# Mutating a minibinder against a Lentzea DUF1877 protein

The starting design is an 81-residue minibinder that lays four strands against its target, a DUF1877 domain-containing protein from Lentzea. None of these binders was made or tested; all structures and binding effects are predictions.

Target sequence: MGVMYDYFAAPSDELAAATIDGGPVGLFRTVETKFVDPVVVVGKLEELLTGRAYDEISADPRCGDDLAVEHDGEVLVLTVTDGLRDGLAAAGDLDEIAVRWAGIEELNGFEAEVLAGILGELQALAVEAEKNGERLYCWVCV

Starting design: MEELVREYIERGERFVRENGARVLRSAANVDEELRRAEVLVVLRDPEGKLAYYLALVYLDGRVMFAAVPSPALRPRAREFR

Modelled complex:
Amino acid sequence: MGVMYDYFAAPSDELAAATIDGGPVGLFRTVETKFVDPVVVVGKLEELLTGRAYDEISADPRCGDDLAVEHDGEVLVLTVTDGLRDGLAAAGDLDEIAVRWAGIEELNGFEAEVLAGILGELQALAVEAEKNGERLYCWVCV
Amino acid sequence: MEELVREYIERGERFVRENGARVLRSAANVDEELRRAEVLVVLRDPEGKLAYYLALVYLDGRVMFAAVPSPALRPRAREFR
């Protein structure tokens, strides 16, 4: 019983928002995570992938912008930046990136191998999204 | 760990309210192997925009960071890092 962060690709904000009630699983390609929130941990990942400062990334209008909220904040559909999609799709050495990601303060104690697995799934999602002209989103269940 | 999680949820909610924002819902993820918890407080900032307060709390009571990725609250959140 904890917070879930499900990342998915969708063709439009409207279709992404429509996942609010049941989540994206079964509707869109999805990567399910815990502890990998769409603003802080993922924003720091984008910083590693692109070299843009976290403060700039966190100010992006699509960094965690709410498309849908239900049950007084129990379920959210949030946007993900295009910079993350593009950075993931272009990334070369996921093992090296995972080591660097494991080194951020917010992931203290996580093993790089575990993060490499999550990165591989997120990269595959981003590559597909880029090919299909889709954007990334995060469904959050609290 | 459960007692500490409850305490830090209450602290996060208090921070949110004291800075003019409204708490919608709170929760935590406990990682027993790392002996830590992720505390999340979903909020509406003073301008009505959705955001969340995020904190990492260790069993020994350390808080590694607390962040509110909301432009309206961001200057005050930086003070406890």

On the binder's first strand, R25 and N29 hydrogen-bond to the target backbone at H71 and V3. On the second and third, binder E38 and Y52 bond to target Y5 and D37, while binder L40, V42 and L54 rest against target V3, L76 and V40. Binder L34, R36, L56 and Y58 meet the target loop running from E105 to F110.

Each mutant is built on the template, meaning the best design so far.

## 1. R35G

Binder R35, on the second strand, has no lasting contact with the target. The R35G mutant shows essentially unchanged predicted binding, and the starting design remains the template.

Glycine makes no lasting contact either, which probably explains the tolerance. A salt bridge between binder R74 and target D55 disappears at no evident cost.

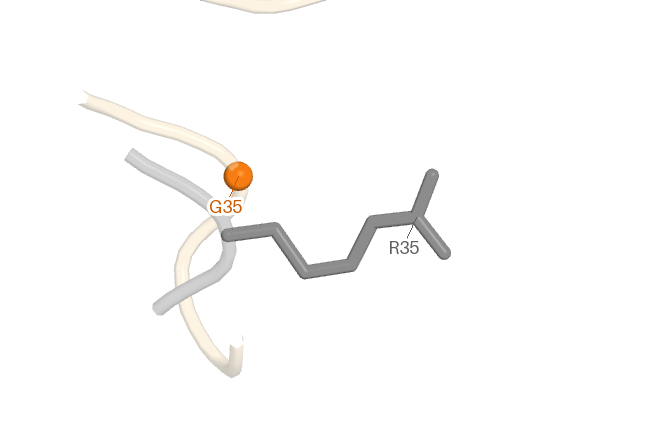
R35G, with the old side chain gray and the new one orange; target residues, blue in close-ups, are too distant to be drawn here. In every panel, a dashed line is a polar contact in that particular model; some don't hold up in repeat predictions, and the text doesn't count them.

## 2. N29D

Binder N29, on the first strand, lies against target G2, V3 and F35 and hydrogen-bonds to the V3 backbone. With N29D in place, the binder is expected to bind far worse, and the mutation is dropped.

The mutant cannot be placed reliably on the target. Aspartate keeps asparagine's shape but adds a negative charge, which is probably costly to bury against this largely nonpolar patch.

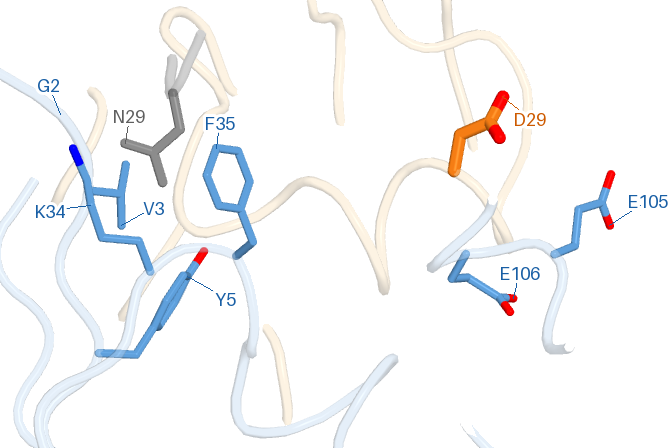
N29D overlaid on the template's pose, with target residues including G2, V3, K34 and F35.

## 3. V42H

Binder V42, on the second strand, touches target L76. In silico, the V42H mutant's affinity declines steeply relative to the template, so valine stays.

No trustworthy bound arrangement emerges. Histidine is larger and more polar than valine, and may fit poorly in a small hydrophobic space.

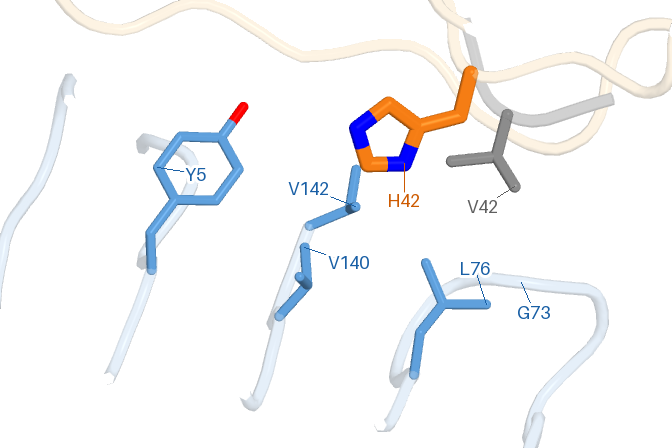
V42H with target Y5, G73, L76, V140 and V142.

## 4. E38Q and L50R

Binder E38, on the second strand, hydrogen-bonds to target Y5 and lies against Y5 and F35. Binder L50, on the third, touches target D66, V69 and L76. Predicted affinity for the double mutant goes down, and neither mutation is kept.

Q38 leaves target Y5 and bonds to the F35 backbone. R50 forms a salt bridge with target D66, but the one between binder K49 and target D65 is lost, as is binder R25's bond to target H71. The new polar contacts apparently fail to repay the old ones, though neither mutation can be blamed alone.

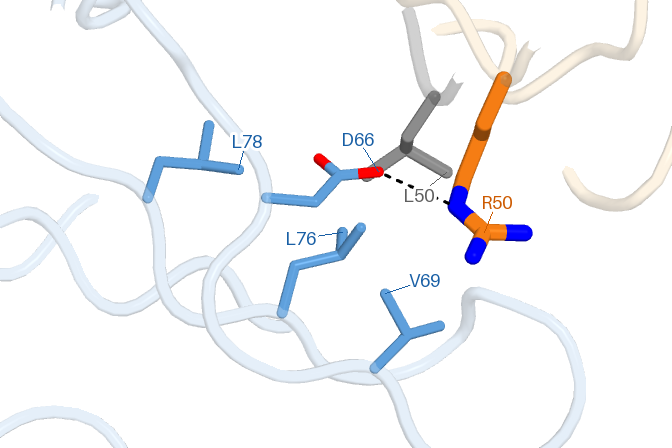
L50R with target D66, V69, L76 and L78.

## 5. A27G

Binder A27, on the first strand, rests against target V142. Set against the template, the A27G mutant is predicted to bind tighter, and it becomes the new template.

G27 only grazes target V3 and V142, and binder F65 and R74 lose their contacts with target E106 and D55. These contacts do not explain the gain. Possibly glycine lets the strand settle more comfortably against the target.

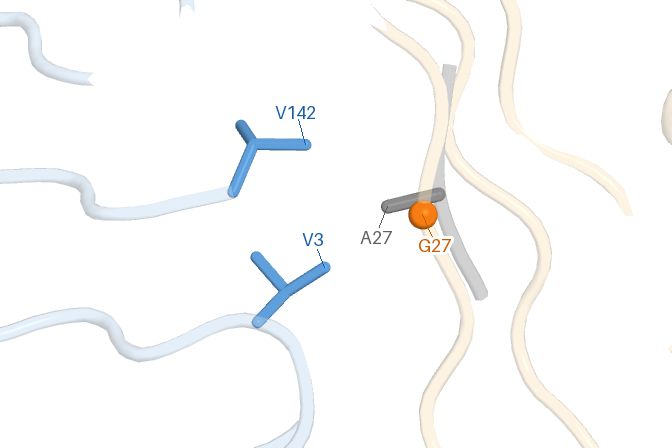
A27G with target V3 and V142.

## 6. S26L

Binder S26, also on the first strand, just brushes target V142. The S26L mutant shows much poorer predicted binding and is set aside.

Leucine makes no more contact than serine did. Meanwhile, binder R25 trades target V142 for D72, and binder E38 loses its bond to target Y5. The added bulk seems to disturb neighboring contacts while contributing little itself.

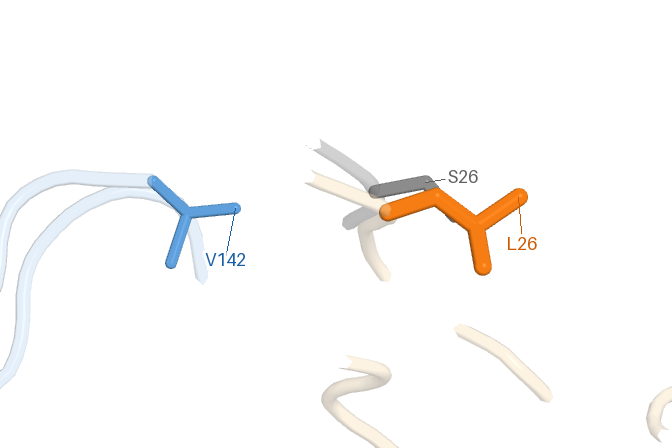
S26L beside target V142.

## 7. V42L

This mutation lengthens the binder valine that sits against target L76. With V42L in place, the binder plausibly binds worse, according to the prediction, and the template is unchanged.

L42 reaches target G73 as well as L76, but binder L24 loses G73, binder L50 loses target V69, and binder E38's bond to target Y5 breaks. Together with V42H, this suggests that room is limited here even for a hydrophobic side chain.

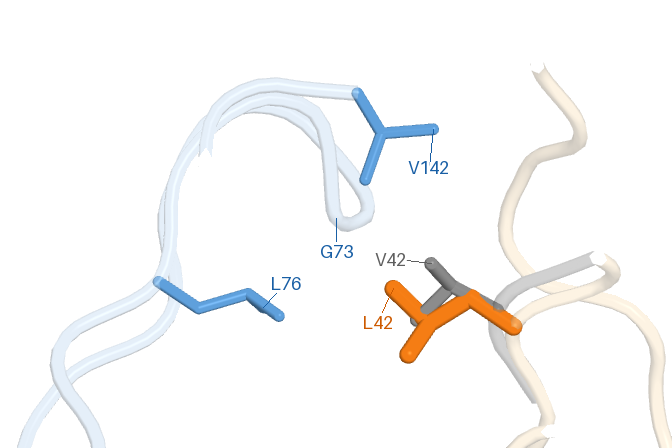
V42L with target G73, L76 and V142.

## 8. L56I and Y58F

On the template's third strand, L56 leans on target E106, while Y58 now only skims target N108. The double mutant's computed affinity improves over the template, and both mutations are carried forward.

F58 settles against target N108, I56 eases away from target E106, and binder M64 picks up contact with E106. Removing the tyrosine hydroxyl may let the ring sit closer, and beta-branched isoleucine generally suits strands. Their separate contributions are unknown.

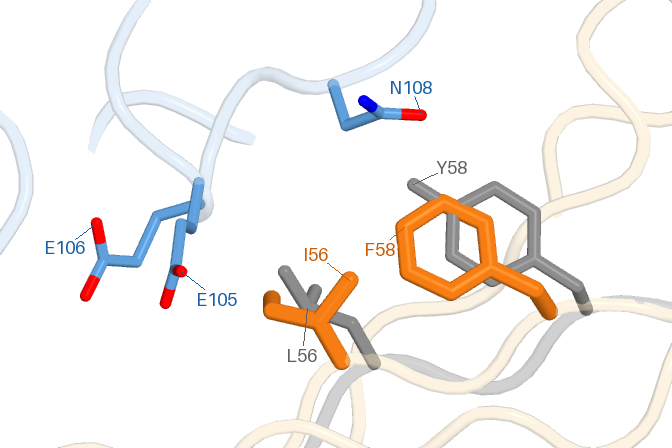
Y58F and L56I with target E105, E106 and N108.

## 9. L40F and R62M

Binder L40, on the second strand, contacts target V3, and binder R62, on the fourth, lightly touches target N108. Predicted affinity for this mutant goes down sharply, and both mutations are discarded.

Its position on the target is too uncertain for contacts to be read. A rigid ring crowding the middle of the interface is a reasonable suspect, but R62M may also contribute.

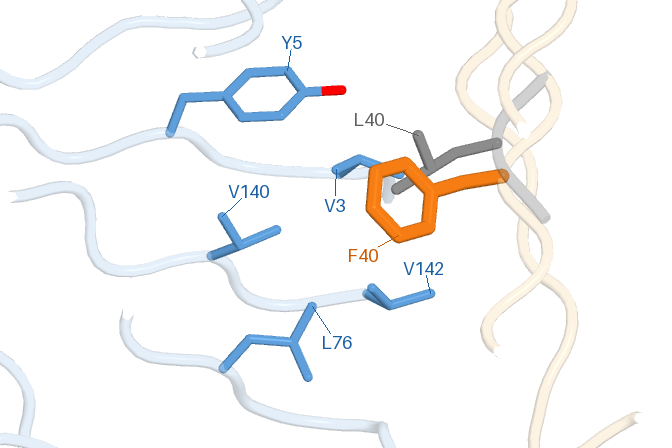
L40F with target V3, Y5, L76, V140 and V142.

## 10. E38Y

Binder E38 bonds to target Y5 and touches F35, but also sits near the negative charge of target D37. Compared with the template, the E38Y mutant is modelled as binding more weakly, so glutamate stays.

Y38 meets target F35 and F110 and bonds to the E106 backbone. The Y5 bond is gone, and binder R36 and F58 lose packing against target F110 and N108. Both replacements at position 38 give up Y5, suggesting that this bond is worth more than relief from charge repulsion.

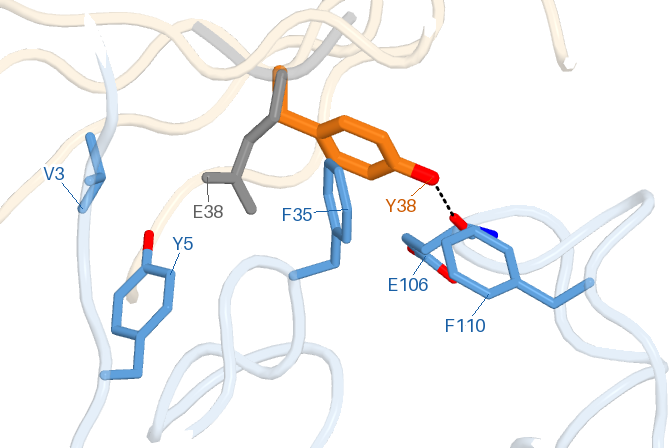
E38Y with target V3, Y5, F35, E106 and F110.

## 11. R25G and R62A

Binder R25 hydrogen-bonds to the backbone of target H71 and lies along G73, E74 and V142. Binder R62 has only glancing contact with target N108. The double mutant shows far poorer predicted binding and is not kept.

G25 scarcely reaches target D72, and A62 has no stable partner. A new salt bridge from binder R44 to target D66 does not compensate. Losing R25's broad contact is the likelier cause, although neither mutation is tried alone.

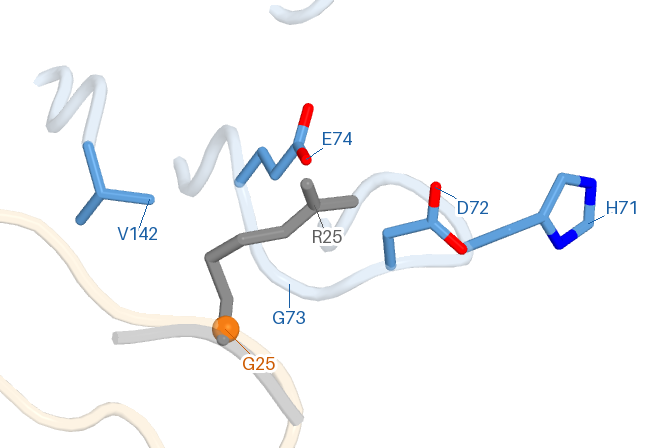
R25G with target H71, D72, G73, E74 and V142.

## 12. N29M

Binder N29 still touches target G2, V3 and F35 and bonds to the V3 backbone. With N29M in place, the binder is expected to bind better, and this mutant becomes the template.

M29 keeps those neighbors and adds target K34. Its hydrogen bond is gone, but binder A28 now pairs backbone to backbone with target V3. A flexible, nonpolar side chain probably suits this patch, consistent with the result for charged aspartate.

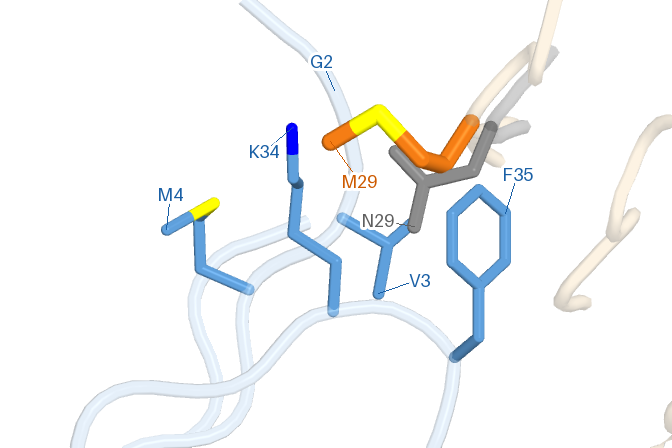
N29M with target G2, V3, M4, K34 and F35.

## 13. L54N

Binder L54, on the third strand, presses against target V40. In silico, the L54N mutant's affinity falls far below the template's, and leucine is retained.

N54 makes only faint contact with target Y5 and D37, and binder I56 loses target E106. The shorter, polar amide likely gives up hydrophobic packing without earning a hydrogen bond in return.

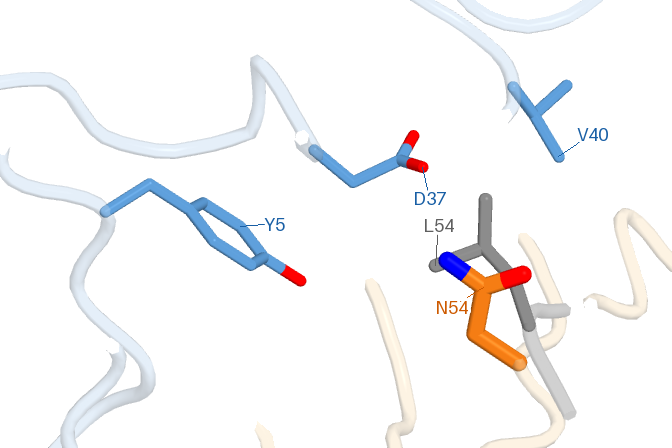
L54N with target Y5, D37 and V40.

## 14. L40S

Here serine replaces the binder leucine that covers target V3. Predicted affinity for the L40S mutant drops a long way, so the template stands.

No dependable binding geometry is found. Small, polar serine probably leaves a gap in the hydrophobic center. With the mutant containing L40F, this hints that both size and nonpolar character matter.

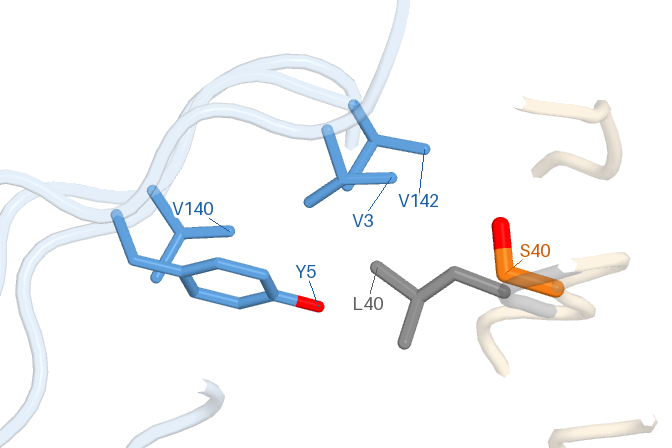
L40S with target V3, Y5, V140 and V142.

## 15. M29N and I56Y

Binder M29 lies against target G2, V3, K34 and F35, and binder I56 against target E106. Versus the template, the double mutant is predicted to bind much more weakly, and it is dropped.

N29 regains its bond to target V3, while binder A28 loses its own. Y56 touches target V40 and E106 and bonds to D37, which loses its bond to binder Y52. Undoing N29M probably accounts for some of the decline, and competition between the two tyrosines may add to it.

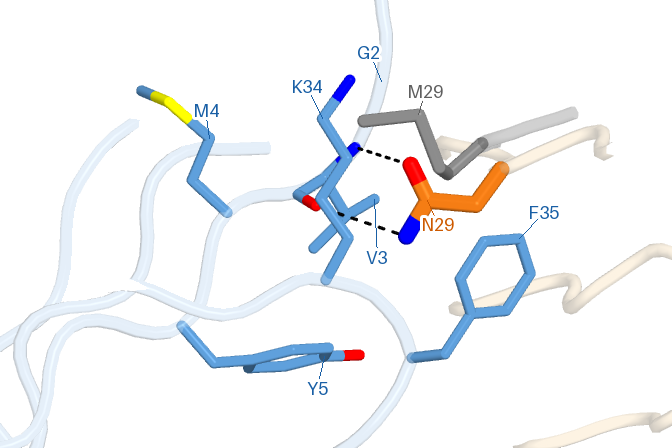
M29N with target G2, V3, M4, Y5, K34 and F35.

## 16. G27A and M64Q

Binder G27 is in marginal contact with target V3 and V142, and binder M64, on the fourth strand, rests on target E105. The double mutant shows much poorer computed binding, and neither mutation is adopted.

A27 touches target V142 again and Q64 keeps E105, but the backbone bond between binder A28 and target V3 disappears. The restored methyl group may hold the strand away, in keeping with A27G, although an effect of M64Q cannot be excluded.

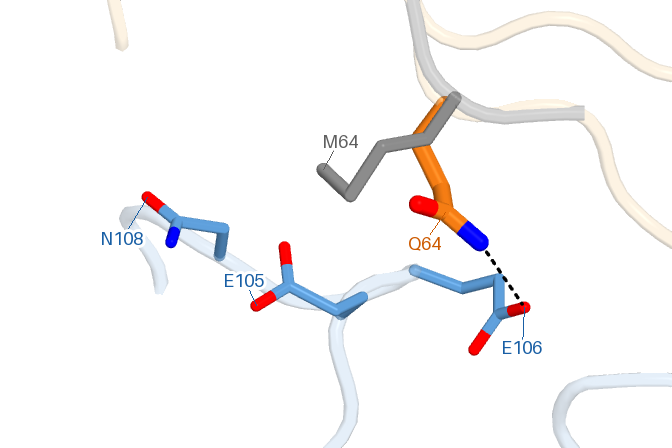
M64Q with target E105, E106 and N108.

## 17. L34I

Binder L34, in the loop between the first two strands, touches target G109 and F110. With L34I in place, the prediction is that the binder binds worse, so leucine stays.

I34 touches the same residues, so the contacts offer no explanation. Branching closer to the backbone may suit this loop less well.

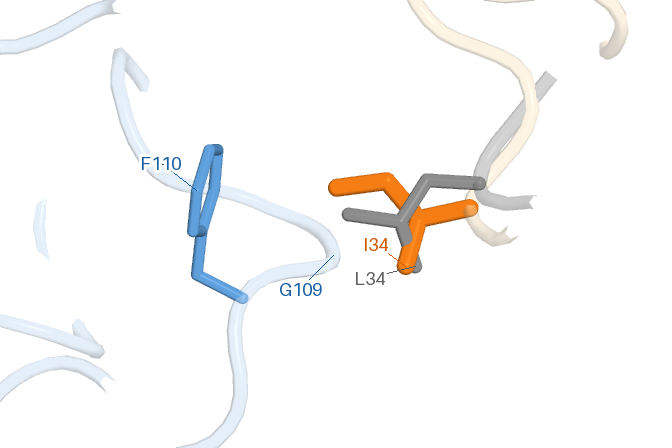
L34I with target G109 and F110.

## The final design

The best design is mutant 12, which carries A27G, N29M, L56I and Y58F. It is predicted to bind far better than the starting design, and its interface is modelled with confidence.

Final sequence: MEELVREYIERGERFVRENGARVLRSGAMVDEELRRAEVLVVLRDPEGKLAYYLAIVFLDGRVMFAAVPSPALRPRAREFR

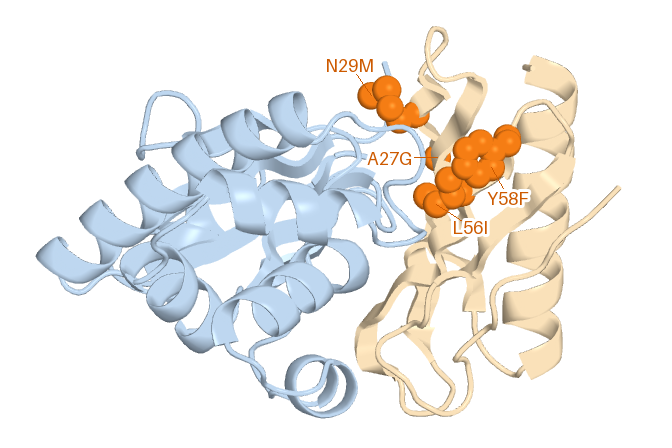
The final complex, with the target pale blue, the binder pale orange and side chains that differ from the start as orange spheres.

## What this target wants from a binder

The predictions favor a closely fitted aliphatic center, with binder L40, V42 and L54 against target V3, L76 and V40. Around it, they favor keeping the hydrogen bonds from binder R25, E38 and Y52 to target H71, Y5 and D37, although Y52 itself is never mutated.

On the binder's first strand, the preference is for glycine at 27 and nonpolar methionine at 29, a combination that appears to let A28 pair with the backbone of target V3. Facing the target's E105 to F110 loop, the favored binder residues are L34 and, as a pair, I56 and F58.

The predictions argue against polar or larger side chains in the binder's aliphatic center, a negative charge at 29, and extra bulk at 26. They also discourage reaching for new contacts at the expense of established ones, particularly the hydrogen bond to target Y5.